Target, a phage antirepressor protein: METKIALFKGRRIRKALHNKEWWFVIADIVEVLTDSVQVGGYIKDMRRRDPELNKGWGQIATPLSIQTEGGVQQLNCANTERITI

Starting nanobody, numbered sequentially along the chain: DVQLQESGGGLVQAGGSLRLSCAASGSTSLIFIRGWWRQAPGKEREFVARITLIGDAKLADSVKGRFTISIDSAENTLALQMNRLKPEDTAVYYCFAKFLREYWGQGTQVTVSS

A model of the two together, with the target as the first chain:
């Protein structure tokens, strides 16, 4: 299966292989880095405060099939290891 | 937003050393990767080094063994230690930081004289 785990300070960030590159679940990144209990609200606020991020969101976030406790779901993932500029 | 400020560039003779620093400010808690790219006159910008928050470092083959990348999370600073410098290392060095998008510094000039 394509869903794997990356560890950051003992915290789990889900990732999936897409087009031969690793893509990481955005909600997991935000939860791990900010300890936010309301990740969706955090992302909405982040996009509001950063117009360039918001403008490019559709190119940054790609829904991919990720294993969850409730089965496989489409979750927004980002290619955080690729430097595009 | 994230703002990056490079320092430590200058003129140095071949064989010498320089240490570049990059201070990050703003919403820095979300930065996942930090690093350095460089651009020599008339050439495309090229990768030098990057490091993740967990300390995983990657360096370009042309600088392995000579350059070291490190991060001090408490001071929010990124460093590039450049040893055994060669004229070919002459370039503007750009600090970058990445979360979901990339942030770039203005660059600092490194000039290595033969």
């Amino acid at each position: 299966m394509e869903t794997k785990i990356a560890l950051f300070k003992g915290r789990r960030i889900r990732k999936a292989l897409h087009n031969k590159e690793w893509w990481f679940v955005i909600a997991d990144i935000v939860e791990v880095l900010t300890d936010s209990v309301q990740v969706g609200g955090y992302i909405k606020d982040m996009r509001r405060r950063d117009p360039e991020l918001n403008k490019g969101w559709g190119q940054i976030a790609t829904p991919l099939s990720i294993q969850t406790e409730g089965g496989v779901q489409q979750l927004n993932c980002a290619n955080t290891e690729r430097i595009t500029i | 937003d994230v703002q990056l400020q490079e320092s430590g560039g200058g003129l140095v003779q071949a064989g010498g050393s320089l240490r570049l620093s990059c201070a990050a400010s703003g919403s820095t808690s979300l930065i996942f990767i930090r690093g350095w790219w460089r651009q020599a006159p008339g050439k495309e910008r090229e990768f030098v080094a990057r490091i993740t928050l967990i300390g995983d470092a990657k360096l370009a083959d042309s600088v392995k063994g000579r350059f070291t990348i490190s991060i001090d999370s408490a001071e929010n600073t990124l460093a590039l230690q450049m040893n055994r410098l060669k004229p070919e290392d002459t370039a503007v060095y750009y600090c970058f930081a990445k979360f979901l998008r990339e942030y770039w510094g203005q660059g600092t000039q490194v000039t290595v004289s033969s």

Every structure and binding effect described here is predicted by computation, not measured.

## Round 1

Q: What do T28Y, L53N and E102I, one in each binding loop (CDR), do to the starting design?

A: Predicted binding is improved, and this becomes the running best. The start has no reliable placement on the target, whereas now binder Asn53 rests against target Phe8. Binder Tyr28 grazes target Tyr42 and Met46, and Ile102 grazes target Ile83. Trading a charge for a nonpolar group may help, but no replacement is tested alone.

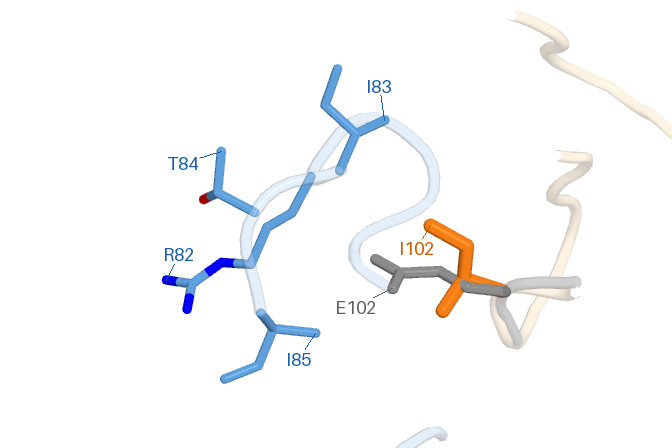
E102I near target Arg82 to Ile85, with the old side chain gray, the new one orange and target residues blue. Dashes in these pictures mark polar contacts in a single prediction; a bond that most other predictions lack is treated as absent in the text.

## Round 2

Q: How does the design fare with S27P in CDR1 and F96W and F99N in CDR3?

A: Predicted binding is greatly reduced, and no dependable complex emerges. In the running best, Ser27 brushes target Arg49, Phe96 meets target Ile83, and Phe99 lies against target Ile29, Val30, Met46 and Thr80. A small, polar asparagine probably suits that largely hydrophobic patch poorly, though the other replacements may contribute.

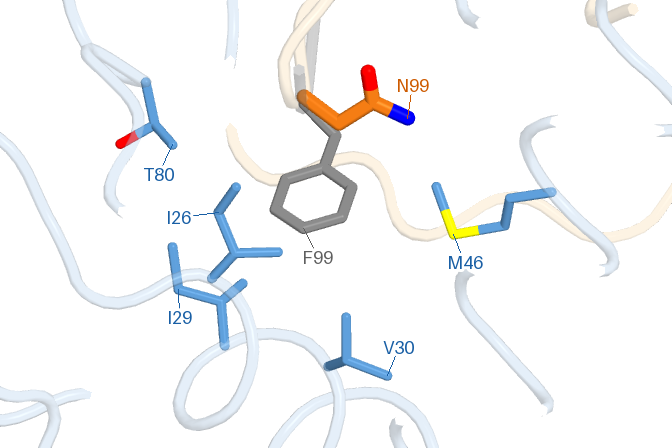
F99N laid onto the earlier pose, with target Ile26, Ile29, Val30, Met46 and Thr80.

## Round 3

Q: What follows from I31L and I33A in CDR1, with I54S in CDR2?

A: Predicted binding is improved, and all three carry forward. Binder position 33 gives up light contact with target Thr80 and Ile83, position 54 leaves target Phe8, and position 31 remains unengaged. The nanobody shifts, losing some other packing, but its Phe32 gains target Ile29 and Ile83, and its Lys98 hydrogen-bonds to the backbone of target Glu81. The smaller side chains may permit this new seating.

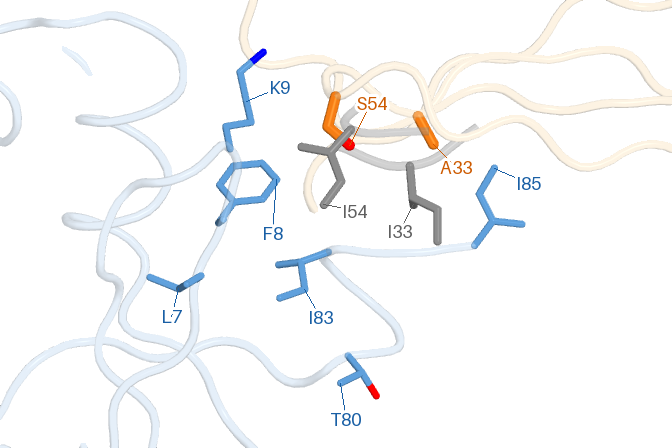
I33A and I54S, with target Phe8, Lys9, Thr80 and Ile83.

## Round 4

Q: What happens when L30F, A33F and K98Y add aromatic rings to CDR1 and CDR3?

A: Predicted binding is sharply reduced, leaving the binder's placement uncertain. Its Leu30 had nestled among target Val30, Leu33, Thr34, Tyr42 and Met46, where a rigid ring may fit badly. K98Y also removes the amine that bonds to target Glu81.

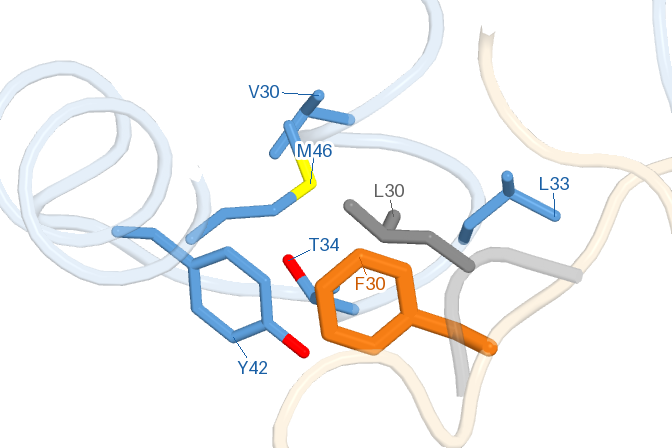
L30F laid onto the earlier pose, among target Val30, Leu33, Thr34, Tyr42 and Met46.

## Round 5

Q: How does T52Q in CDR2 perform with K98R and I102S in CDR3?

A: The set reduces predicted binding. Binder Arg98 only skims target Ile83 and Ile85, without lysine's hydrogen bond. The nanobody moves, drawing its Leu30 away from target Thr34, Tyr42 and Met46. Binder positions 52 and 102 make no lasting contact before or after.

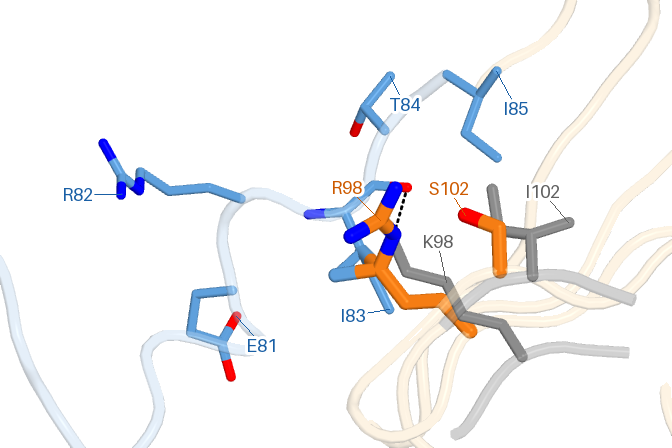
K98R and I102S, with target Glu81 to Ile85.

## Round 6

Q: What if T52Q and K98R come with R50G in CDR2?

A: Predicted binding is reduced. Binder Arg98 keeps the backbone bond to target Glu81, adds one to target Thr84, and lies along Thr84 and Ile85. Binder positions 50 and 52, previously unengaged, now brush target Ile85. These added contacts do not explain the decline.

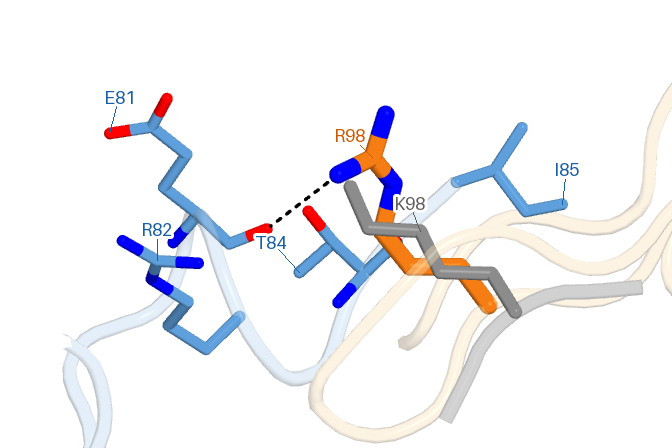
K98R beside target Glu81, Arg82, Thr84 and Ile85.

## Round 7

Q: What if T52Q and K98R come with K58L, also in CDR2?

A: There is a large reduction in predicted binding, with no trustworthy placement. Of the replaced binder residues, only Lys98 had a steady contact, its bond to target Glu81. The contacts leave the size of the drop unexplained.

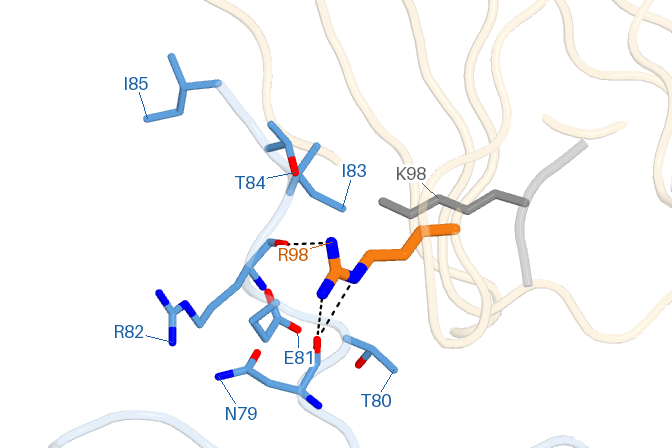
K98R with target Asn79 to Ile85.

## Round 8

Q: What is the effect of L30D, R50H and F99Y, spread over the three loops?

A: Predicted binding is reduced. Binder position 30 leaves its mostly hydrophobic patch to form a salt bridge with target Lys9. Binder His50 reaches target Ile83, and Tyr99 adds target Ile29 and Leu33 to its Met46 contact. As the nanobody shifts, its Lys98 loses target Glu81 and its Leu100 loses target Leu53. The new charge pair and packing apparently fail to repay those losses.

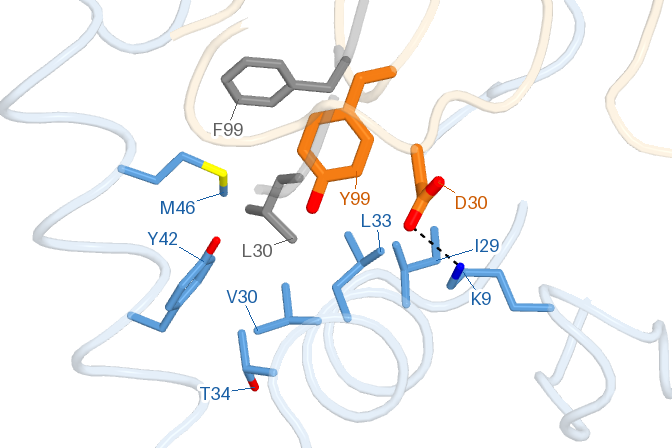
F99Y and L30D, with target Lys9, Ile29, Leu33, Tyr42 and Met46.

## Round 9

Q: How do T52Q and K98R behave as a pair?

A: They reduce predicted binding. Binder Gln52 finds no steady partner, and Arg98 trades lysine's hydrogen bond for glancing contacts with target Glu81 to Thr84. Binder Leu30 loses the same packing as in round 5, so that loss does not require I102S.

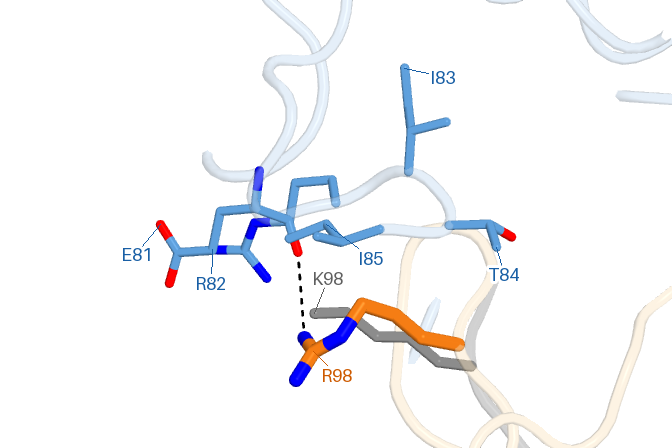
K98R alongside target Glu81 to Ile85.

## Round 10

Q: What comes of Y28D in CDR1 with K98H and R101K in CDR3?

A: Predicted binding is greatly reduced, and the complex cannot be modelled reliably. Binder Arg101 had formed a salt bridge with target Asp50 while leaning on target Glu52 and Leu53. Lysine keeps the charge but lacks the broad guanidinium group, and binder His98 may be too short to reach target Glu81. Binder Tyr28 has no steady contact to lose at this stage.

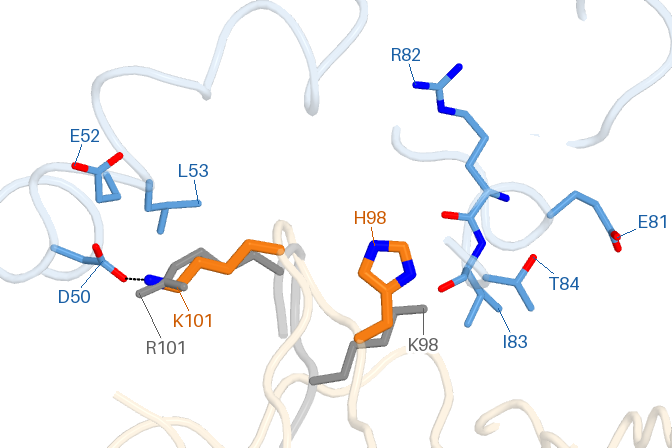
K98H and R101K, with target Asp50, Glu52, Leu53 and Glu81.

## Round 11

Q: How does the design respond to L30T in CDR1 with F96P and L100Y in CDR3?

A: Predicted binding is strongly reduced, with no clear bound arrangement. Binder Leu100 had fitted against target Leu53, Trp57 and Ile60, its backbone hydrogen-bonded to target Arg82. Tyrosine may be too bulky there. In the binder, Thr30 also offers less hydrophobic surface, and proline could distort the backbone at the otherwise unengaged position 96.

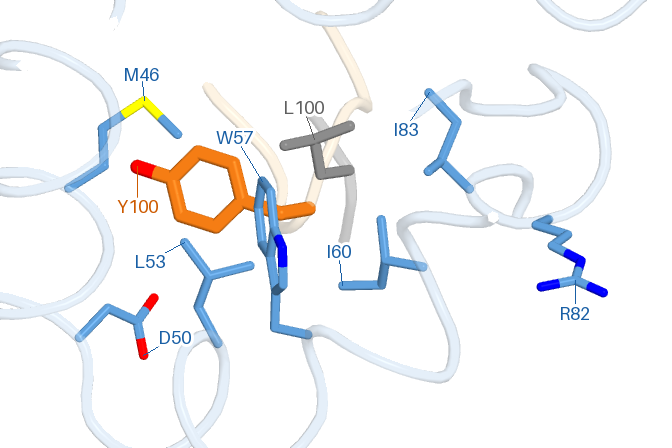
L100Y among target Leu53, Trp57, Ile60 and Arg82.

## Round 12

Q: What do G26K, S54N and Y103L, one per loop, bring about?

A: Predicted binding is reduced. Binder Tyr103 had hydrogen-bonded to target Asp50, which leucine's side chain cannot do. That is a plausible cause, since binder positions 26 and 54 lack steady contacts in either design.

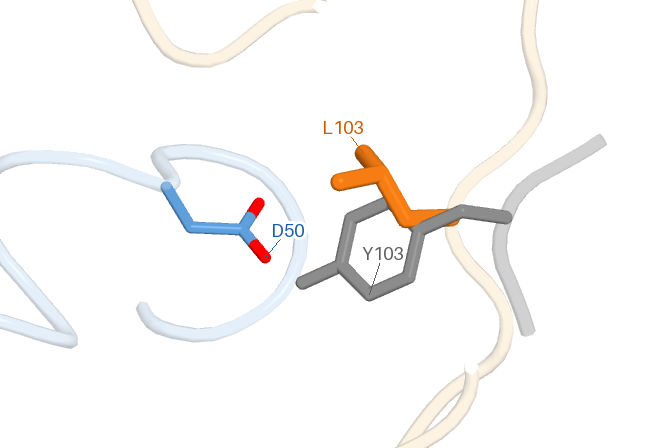
Y103L beside target Asp50.

## Round 13

Q: What results from combining R50G, K98R and I102S?

A: Predicted binding is improved, giving a new running best. Binder Arg98 keeps the backbone bond to target Glu81, adds one to target Thr84, and rests on Arg82 and Thr84. Binder Gly50 grazes target Ile85, while Ser102 stays unengaged. In CDR1, Leu31 gains target Val30, Leu33 and Thr34 as Leu30 releases target Thr34, Tyr42 and Met46. Given the earlier K98R variants, arginine's value seems to depend on the accompanying replacements.

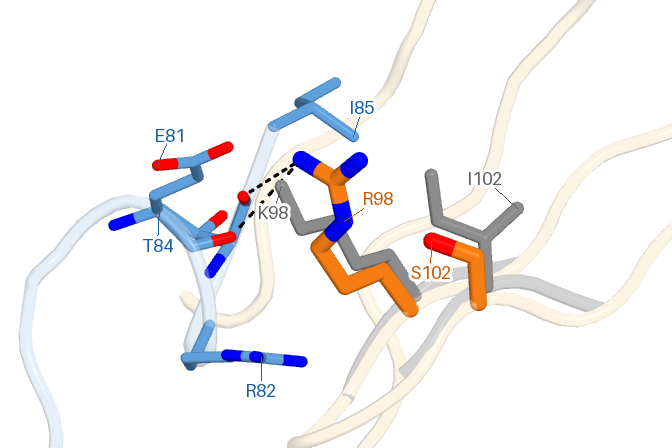
K98R and I102S, with target Glu81, Arg82, Thr84 and Ile85.

## Round 14

Q: How do R98Y, F99Y and R101N, all in CDR3, compare with the running best?

A: Predicted binding is greatly reduced, and no convincing placement remains. The binder loses the arginine that bonds to target Glu81 and Thr84 and the one that pairs with target Asp50. F99Y adds a hydroxyl where the ring had met target Ile29, Val30, Met46 and Ile83, probably an awkward setting for a polar group.

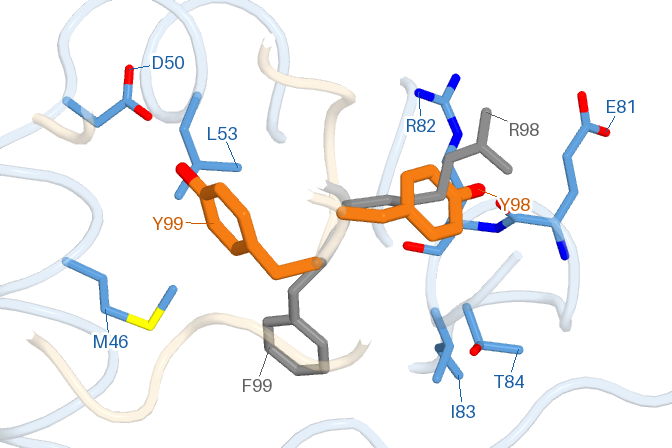
R98Y and F99Y laid onto the earlier pose, with target Met46, Glu81, Ile83 and Thr84.

## Round 15

Q: What happens with Y28F in CDR1 and N53K and S54H in CDR2?

A: A steep reduction in predicted binding follows. In the running best, Tyr28 lies against target Tyr42, Met46 and Arg49 and bonds to the Met46 backbone; phenylalanine, lacking the hydroxyl, keeps none of this. Binder Asn53 had hydrogen-bonded to target Ile83 and Thr84, whereas lysine merely brushes target Phe8 and Ile83. Binder position 54 also loses target Lys9, and binder Leu31 loses packing, so the cause may be shared.

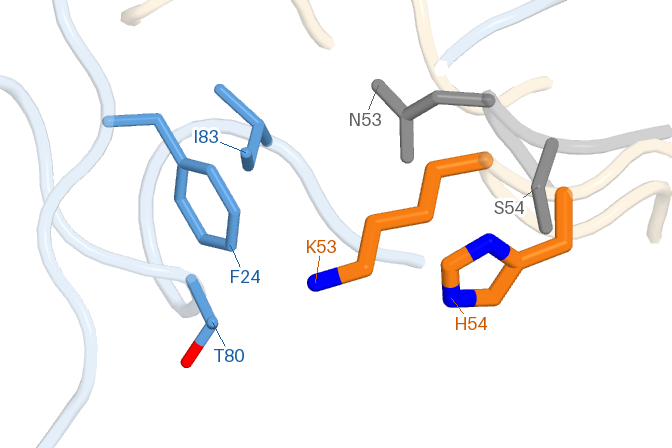
N53K and S54H, with the old binder laid onto the new pose, near target Phe24, Thr80 and Ile83.

## Round 16

Q: What do T52Q and A57T do in CDR2?

A: They improve predicted binding, and both are kept. Binder Thr52 only skimmed target Thr84 and Ile85; the longer glutamine lies against Ile85 and hydrogen-bonds to its backbone. Binder Arg98 also gains target Ile85, while Asn53 loses target Thr84. Binder Thr57 has no steady contact but could act indirectly. Earlier sets containing T52Q fared worse, so context probably matters.

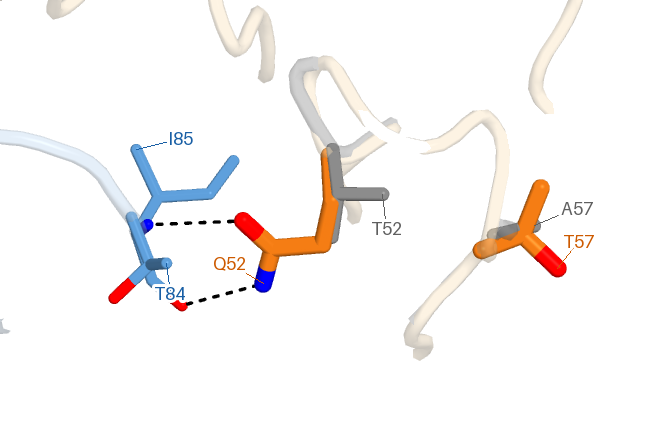
T52Q and A57T, with target Thr84 and Ile85.

## Round 17

Q: How does the design fare with Q52E in CDR2 and F96L in CDR3?

A: Predicted binding is essentially unchanged, and the running best stays. Both binder positions still lie against target Ile85, and Glu52 retains the backbone hydrogen bond. Binder Phe47 gains target Ile85 as Arg98 loses both that contact and its bond to target Glu81, changes that may roughly cancel.

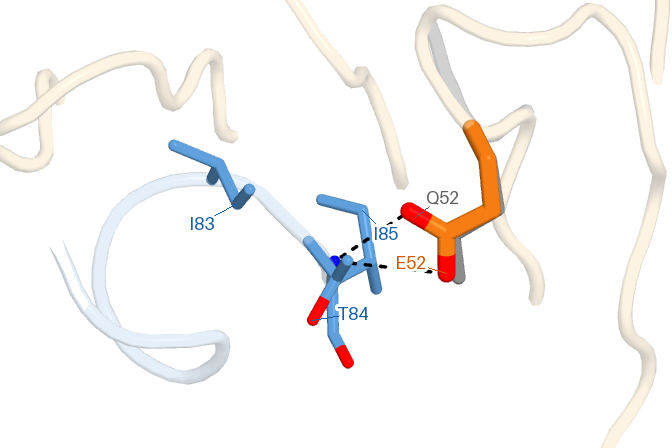
Q52E beside target Ile83, Thr84 and Ile85.

## The overall best

The round 16 design is the overall best: DVQLQESGGGLVQAGGSLRLSCAASGSYSLLFARGWWRQAPGKEREFVAGIQNSGDTKLADSVKGRFTISIDSAENTLALQMNRLKPEDTAVYYCFARFLRSYWGQGTQVTVSS

It carries T28Y, I31L, I33A, R50G, T52Q, L53N, I54S, A57T, K98R and E102S. Its predicted binding is greatly improved over the start, with moderate confidence in the modelled interface.

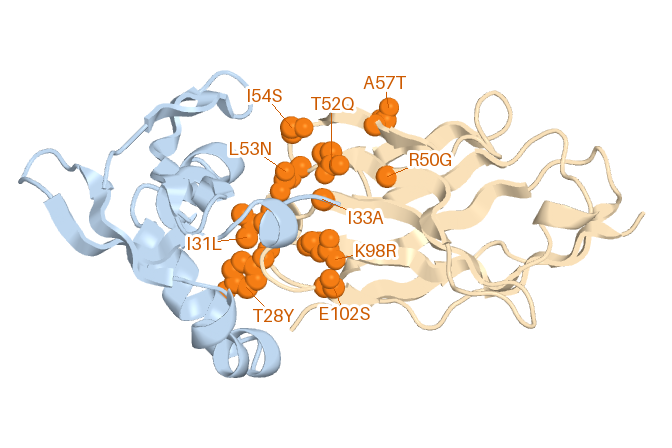
The final complex, with the target pale blue, the binder pale orange and side chains that differ from the start as orange spheres.

## What this target wants

The predictions favor a hydrophobic center. Binder Leu31 and Phe99 cover the helical surface around target Val30 and Met46, and Leu100 fits against target Leu53, Trp57 and Ile60 while its backbone pairs with target Arg82. Binder Tyr28 supplies both a ring against target Tyr42 and a hydrogen bond, now to the backbone of target Asp45.

Around that center, they favor polar partners: binder Arg101 and Tyr103 for target Asp50, and binder Gln52, Asn53 and Arg98 for the target backbone between Glu81 and Ile85. Gln52 and Arg98 are favored only in some combinations, and glutamate at 52 with leucine at 96 is tolerated.

Although every replacement is tested in a group, the predictions argue against polar groups at binder positions 30 and 99, rings at 98, extra bulk at 100, and giving up Tyr28, Asn53, Arg101 or Tyr103.